Biochemist: A leucine on a target helix, surrounded by binder side chains, marks this site on a Phytophthora gamma-glutamylcyclotransferase family protein. The binder is a 66-residue helical minibinder.

Target: MDTYVFVYGTLKRGLINYERYLHPAELAGKAEFVGTGLTACAEFHLVLNPDRSVPCLYRAHTEGYQVPGEVYRVDADALAALDILEAVKDNYYVREEIPVNVVEGELKHQTVNCQAYIMPIREDLLKLERIPNYTALMHKTYRSRTETPNLEVLKCLYGEEVTDAVQSKLNEGMKFDGAWKAVVGA

Starting binder: GITEEEFLEIEKEFVEFIKQYNKEAAEMKKNGESEEAIEELYELYVEMYQEFIKADREILEQLKKQ

Predicted complex (target, then binder):
Amino acid sequence: MDTYVFVYGTLKRGLINYERYLHPAELAGKAEFVGTGLTACAEFHLVLNPDRSVPCLYRAHTEGYQVPGEVYRVDADALAALDILEAVKDNYYVREEIPVNVVEGELKHQTVNCQAYIMPIREDLLKLERIPNYTALMHKTYRSRTETPNLEVLKCLYGEEVTDAVQSKLNEGMKFDGAWKAVVGA
Amino acid sequence: GITEEEFLEIEKEFVEFIKQYNKEAAEMKKNGESEEAIEELYELYVEMYQEFIKADREILEQLKKQ
């Protein structure tokens, strides 16, 4: 594991995309929670798109602030999975390296260069509500674009044999959680 | 545990602190105040962030138990 990733939204521990993708990456030995942190510089806005309660991070021209989040250490497979997830989700994110001050965990008190998914600034983003953090309360109204996890993302983590077996059980009418548990969690 | 009302109050305090912190930090740098004074303000900012994040995690844990 040789890449740090900073997550500020639905990939944070206990939220939907952590449960769908980042936690499975941890269980596969491809990701590890390092700690909590905040962007080292006050150069971002975090905004909330109200349609599905989707958080977006962009570099602010003025009045930026430091944004809290979580730092993970990931291998190449997990990074590829996250790239697919962020591209499939919105098609607008760019992965950039940003400095993060780690405030809790193994690397506390250190500034770590992390990969983060950042939207290029756009007029529609400037109209959205700025939020200090993407909170659990905000996540209550989050609506995923998909009802089940994306197997192409999970394929990066568990390989084609596993995801083909899961797909076969889905084709037989099994619900995703049951199919996944039958193939991976037994 | 923390209530949603208590969390929302912590959130309001944090939002106000962010606004004041950014103003004060910029003013201190412009006025040439010492690096030590600026770092003390930053450390307070970090402490406020940590309290807010801790409160949010407690809410998340409560919501998951429902």

Structural biologist: All structures and binding outcomes here are computed, and none is measured.

Biochemist: Binder Glu4, in helix 1, touches that leucine, Leu137, and forms a salt bridge with target Lys140. Is E4Y expected to enhance or reduce affinity?

Structural biologist: Expected to do neither. Tyrosine keeps the leucine contact without the salt bridge, suggesting the charge pair is dispensable.

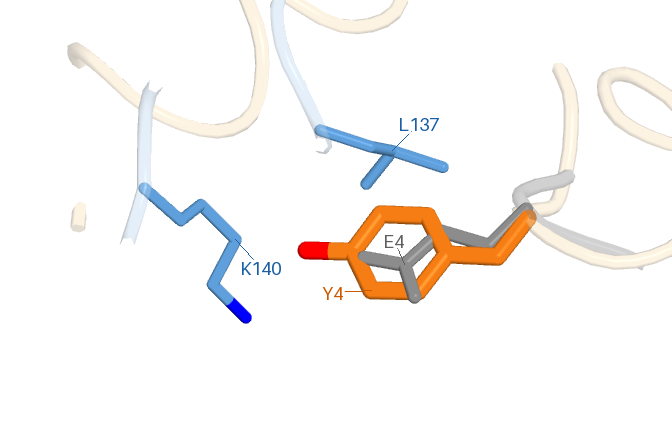
E4Y beside target Leu137 and Lys140, with the old side chain gray, the new one orange and target residues blue. Dashes in these pictures mark polar contacts in a single prediction; a bond that most other predictions lack is treated as absent in the text.

Biochemist: Binder Phe14 has no consistent target contact. After F14W, is modelled binding more or less avid?

Structural biologist: Apparently neither. The larger ring reaches target Pro132, but perhaps adds too little buried surface to matter.

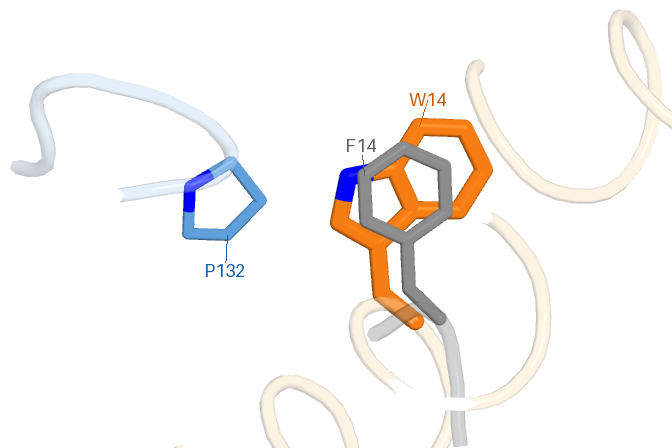
F14W with target Pro132.

Biochemist: Binder Leu8 rests against target Leu137. Does L8I favour binding or disfavour it?

Structural biologist: Neither, the prediction suggests. Isoleucine only grazes Leu137, which other binder residues probably still cover.

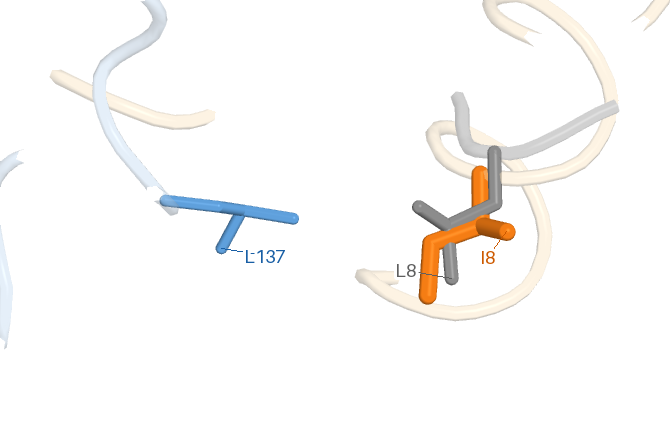
L8I with target Leu137.

Biochemist: In helix 2, binder Asp56 contacts target Thr135 and hydrogen-bonds to the backbone of Ala136. Tell me whether D56H gains or loses affinity.

Structural biologist: It loses a great deal of predicted affinity, and no reliable binding arrangement emerges. Aspartate suits the exposed backbone amides where a helix begins, as one does at target Ala136. Bulkier, mostly neutral histidine probably cannot fill that role.

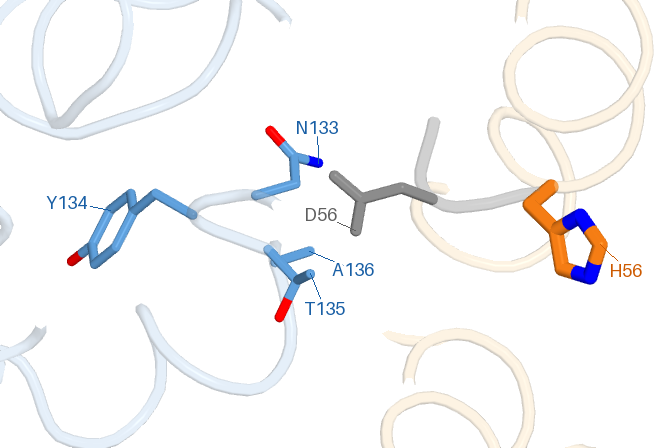
D56H laid onto the parent's pose, with target Asn133, Tyr134, Thr135 and Ala136.

Biochemist: Binder Tyr21 just brushes target Gln66. Is Y21F worse at binding than the parent?

Structural biologist: No, they're predicted to be comparable. Phenylalanine brushes Gln66 too, so the hydroxyl seems unnecessary. Elsewhere, binder Arg57 loses its salt bridge to target Glu104, without evident cost.

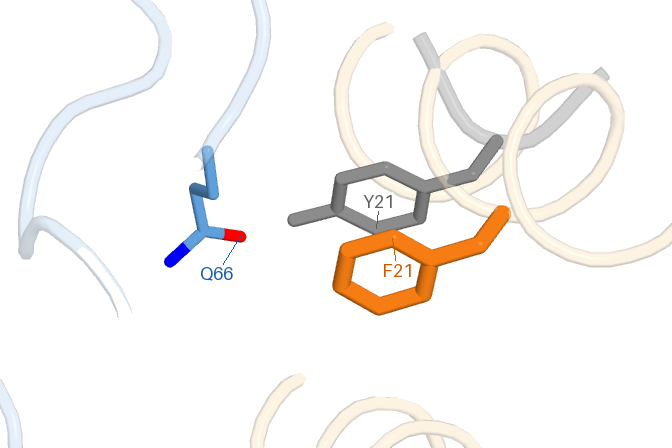
Y21F with target Gln66.

Biochemist: Binder Gln50 hydrogen-bonds to the backbone of target Val103. Determine whether binding rises after Q50L.

Structural biologist: Yes, predicted binding rises, and this variant becomes the parent. Leucine gives up the bond and lies against target Glu104. Nonpolar packing along this strand may be worth more than a hydrogen bond that competes with water.

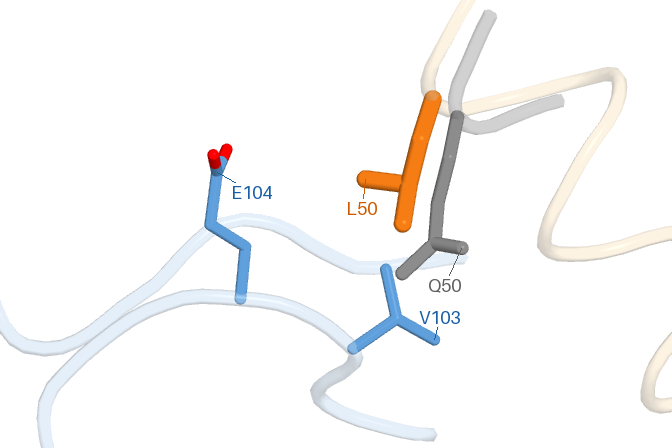
Q50L with target Val103 and Glu104.

Biochemist: Binder Tyr42 hydrogen-bonds to target Asn101. Is Y42R expected to enhance or reduce affinity?

Structural biologist: Expected to reduce it sharply, so the parent stays. The binder shifts, arginine meets target Leu157 and Tyr158, and binder Glu11, Phe14 and Phe52 leave target Pro132. Tyrosine's rigid ring and hydroxyl may hold the binder in register as a flexible cation cannot.

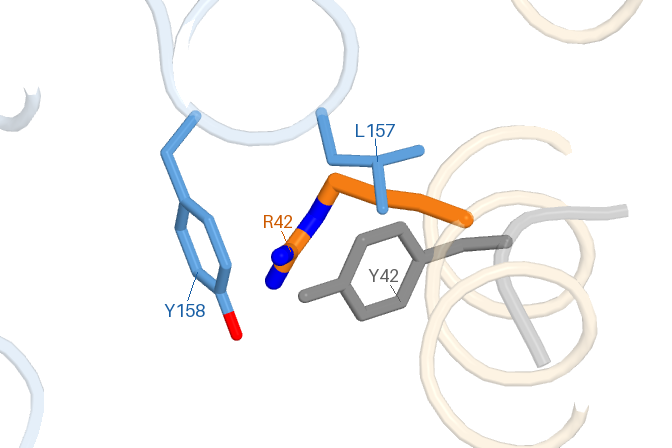
Y42R with target Leu157 and Tyr158, the old binder laid onto the new pose.

Biochemist: Binder Ala25 makes no lasting target contact. After A25L, is modelled binding more or less avid?

Structural biologist: It looks unchanged. Leucine makes none either, probably being too distant. Binder Glu11, Phe14 and Val15 slip off target Pro132, with no apparent penalty.

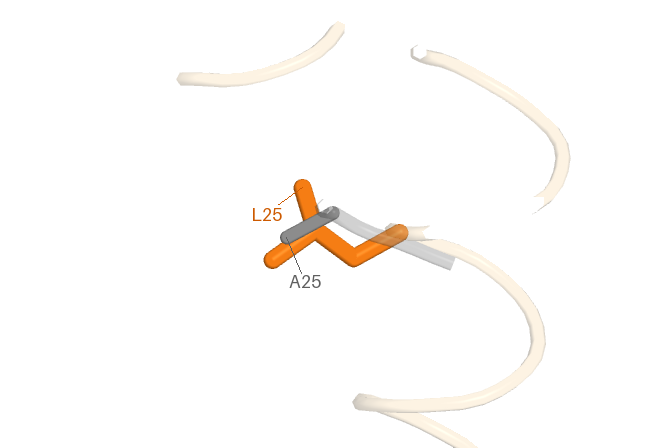
A25L, with no target residue near enough to draw.

Biochemist: Binder Ile53 sits against target Thr36. Does I53T favour binding or disfavour it?

Structural biologist: Neither, by prediction. Threonine loses that contact and only skims target Asn133, so isoleucine's packing presumably contributes little.

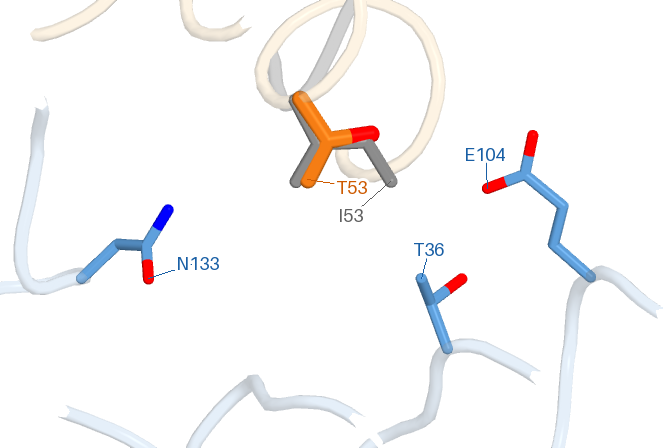
I53T with target Thr36, Glu104 and Asn133.

Biochemist: Binder Ile18 scarcely reaches target Tyr65 and Pro132. Tell me whether I18H gains or loses affinity.

Structural biologist: It gains predicted affinity and is carried forward. Histidine settles against both, plausibly because a flat ring fits well against tyrosine and proline rings. The gain comes despite binder Glu11 leaving target Pro132, and binder Tyr49 losing its packing and backbone bond with target Gly37.

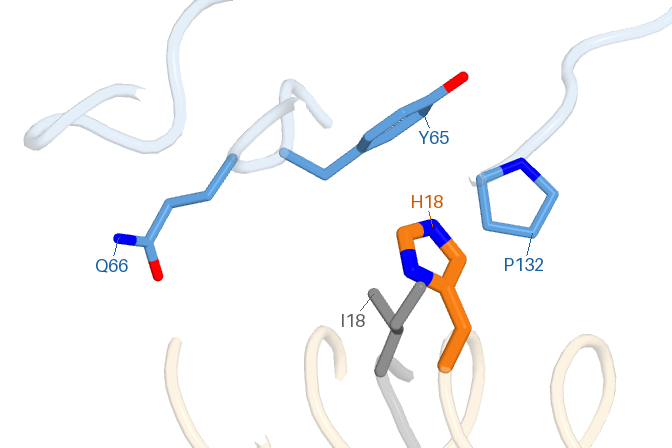
I18H with target Tyr65, Gln66 and Pro132.

Biochemist: Binder Glu4 still contacts target Leu137 and Lys140. Is E4D worse at binding than the parent, Q50L/I18H?

Structural biologist: No, the predictions are comparable. The shorter acid keeps Leu137 but drops the salt bridge, while binder Ile59 picks up target Ala136. As with tyrosine, the bridge looks optional.

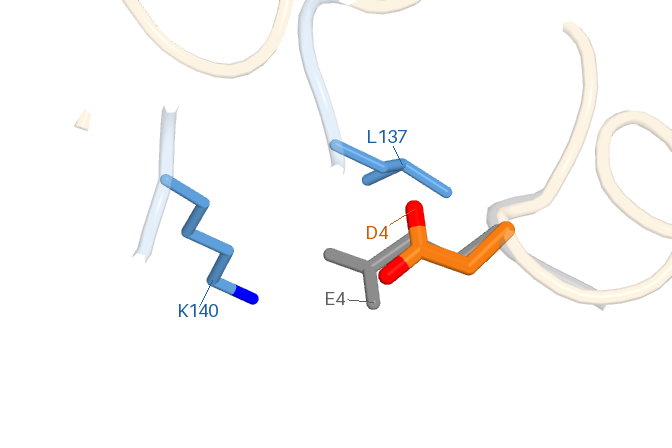
E4D with target Leu137 and Lys140.

Biochemist: Binder Lys64 lies against target Gly14, hydrogen-bonds to its backbone and pairs with target Glu19. Determine whether binding rises after K64T.

Structural biologist: No, predicted binding stays flat, although threonine keeps none of those contacts. Near the binder's end, they may be too mobile and solvated to contribute much.

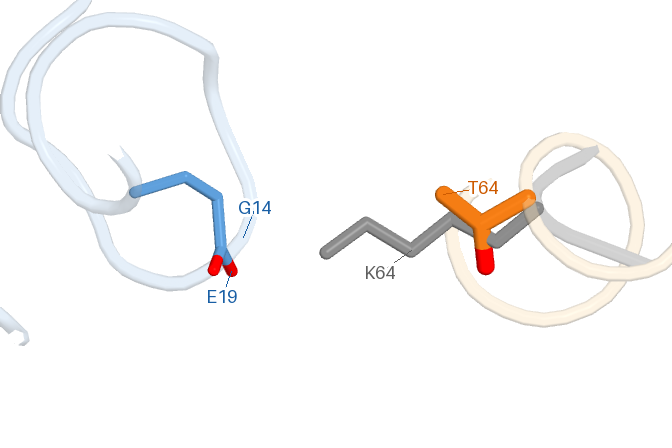
K64T with target Gly14 and Glu19.

Biochemist: Back to binder Tyr21 and its faint contact with target Gln66. Is Y21W expected to enhance or reduce affinity?

Structural biologist: Expected to reduce it, so it is dropped. Yet tryptophan hydrogen-bonds to Gln66, and binder Tyr49 regains target Gly37. The contacts don't explain the loss. Since phenylalanine is tolerated, the extra bulk may be responsible.

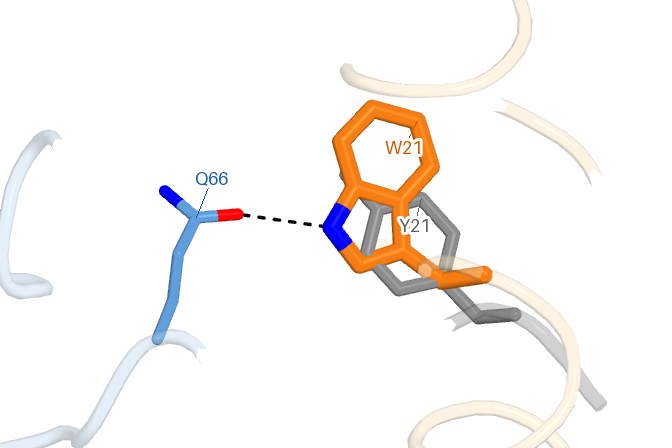
Y21W with target Gln66.

Biochemist: Binder Ile53 now only grazes target Thr36, Glu104 and Asn133. After I53Q, is modelled binding more or less avid?

Structural biologist: More avid, it seems, making this the parent. Glutamine hydrogen-bonds to Thr36, probably supplying polarity at a reach that threonine lacks. Binder Leu50 also gains target Thr36 and binder Tyr49 gains target Asn133, while binder Arg57 loses its bonds to target Thr36 and Glu104.

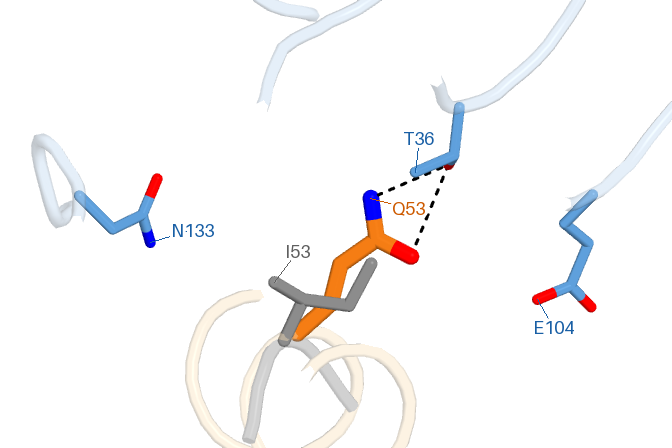
I53Q with target Thr36, Glu104 and Asn133.

Biochemist: Binder Arg57 sits near target Arg13, another positive charge. Does R57T favour binding or disfavour it?

Structural biologist: Neither, the model suggests. Threonine has no persistent target contact, and binder Tyr49 and Leu50 lose target Thr36. Any repulsion may be weak, or its relief offset by the lost packing.

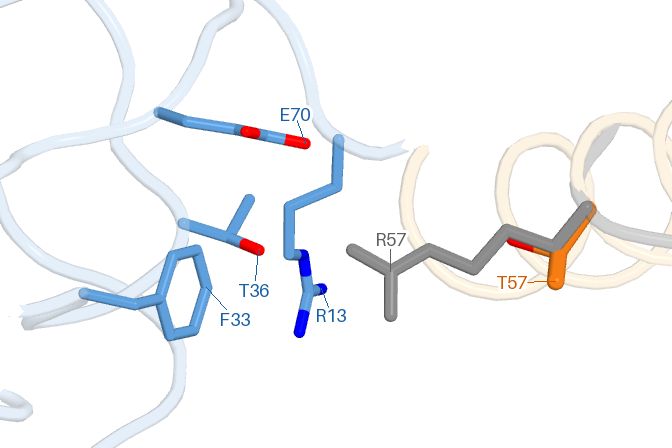
R57T with target Arg13, Phe33, Thr36 and Glu70.

Biochemist: Binder Tyr49 spans target Thr36, Pro68 and Asn133. Tell me whether Y49V gains or loses affinity.

Structural biologist: Neither; predicted affinity is unchanged, and the parent stays. Valine retains only Pro68, and binder Gln53 loses its bond to target Thr36. The contacts don't account for this tolerance, which cautions against crediting that bond alone for glutamine's benefit.

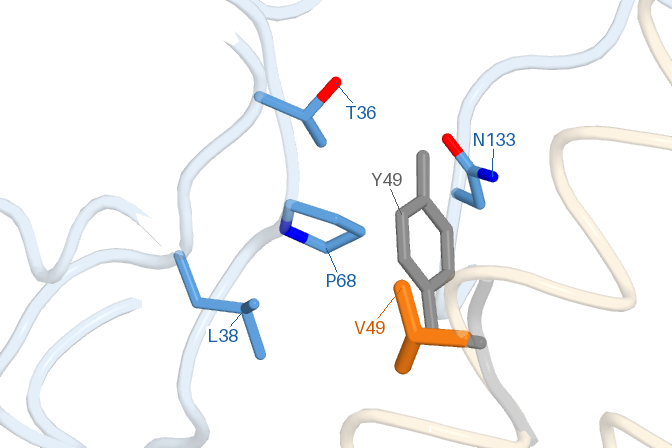
Y49V with target Thr36, Leu38, Pro68 and Asn133.

Biochemist: Which design comes out best?

Structural biologist: I18H/Q50L/I53Q, which is predicted to bind far better than the starting design, with a confidently modelled interface.

Final binder: GITEEEFLEIEKEFVEFHKQYNKEAAEMKKNGESEEAIEELYELYVEMYLEFQKADREILEQLKKQ

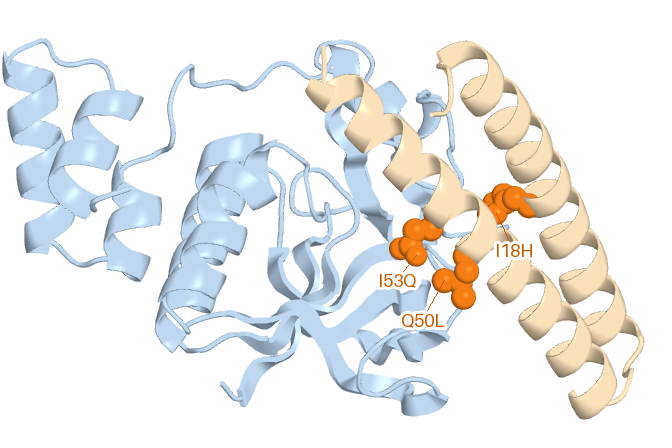
The final complex, with the target pale blue, the binder pale orange and the side chains that differ from the start as orange spheres.

Biochemist: So what does this target want from a binder?

Structural biologist: The predictions favour keeping binder Asp56 against the backbone of target Ala136, and binder Tyr42 beside target Asn101. Each suffers badly from the single replacement tried. They also favour a histidine ring at binder position 18 against target Tyr65 and Pro132, nonpolar leucine at 50 against target Thr36 and Glu104, and a long, neutral, polar side chain at 53 near target Thr36.

In the model, binder Phe7, Leu8, Leu60 and Leu63 supply nonpolar cover around target Ala136 and Leu137, though only Leu8 is probed. The outlying salt bridges from binder positions 4 and 64 appear optional, and positions 49 and 57 tolerate smaller residues.

The predictions argue against histidine at 56, arginine at 42 and tryptophan at 21, and against assuming that an added hydrogen bond means tighter binding.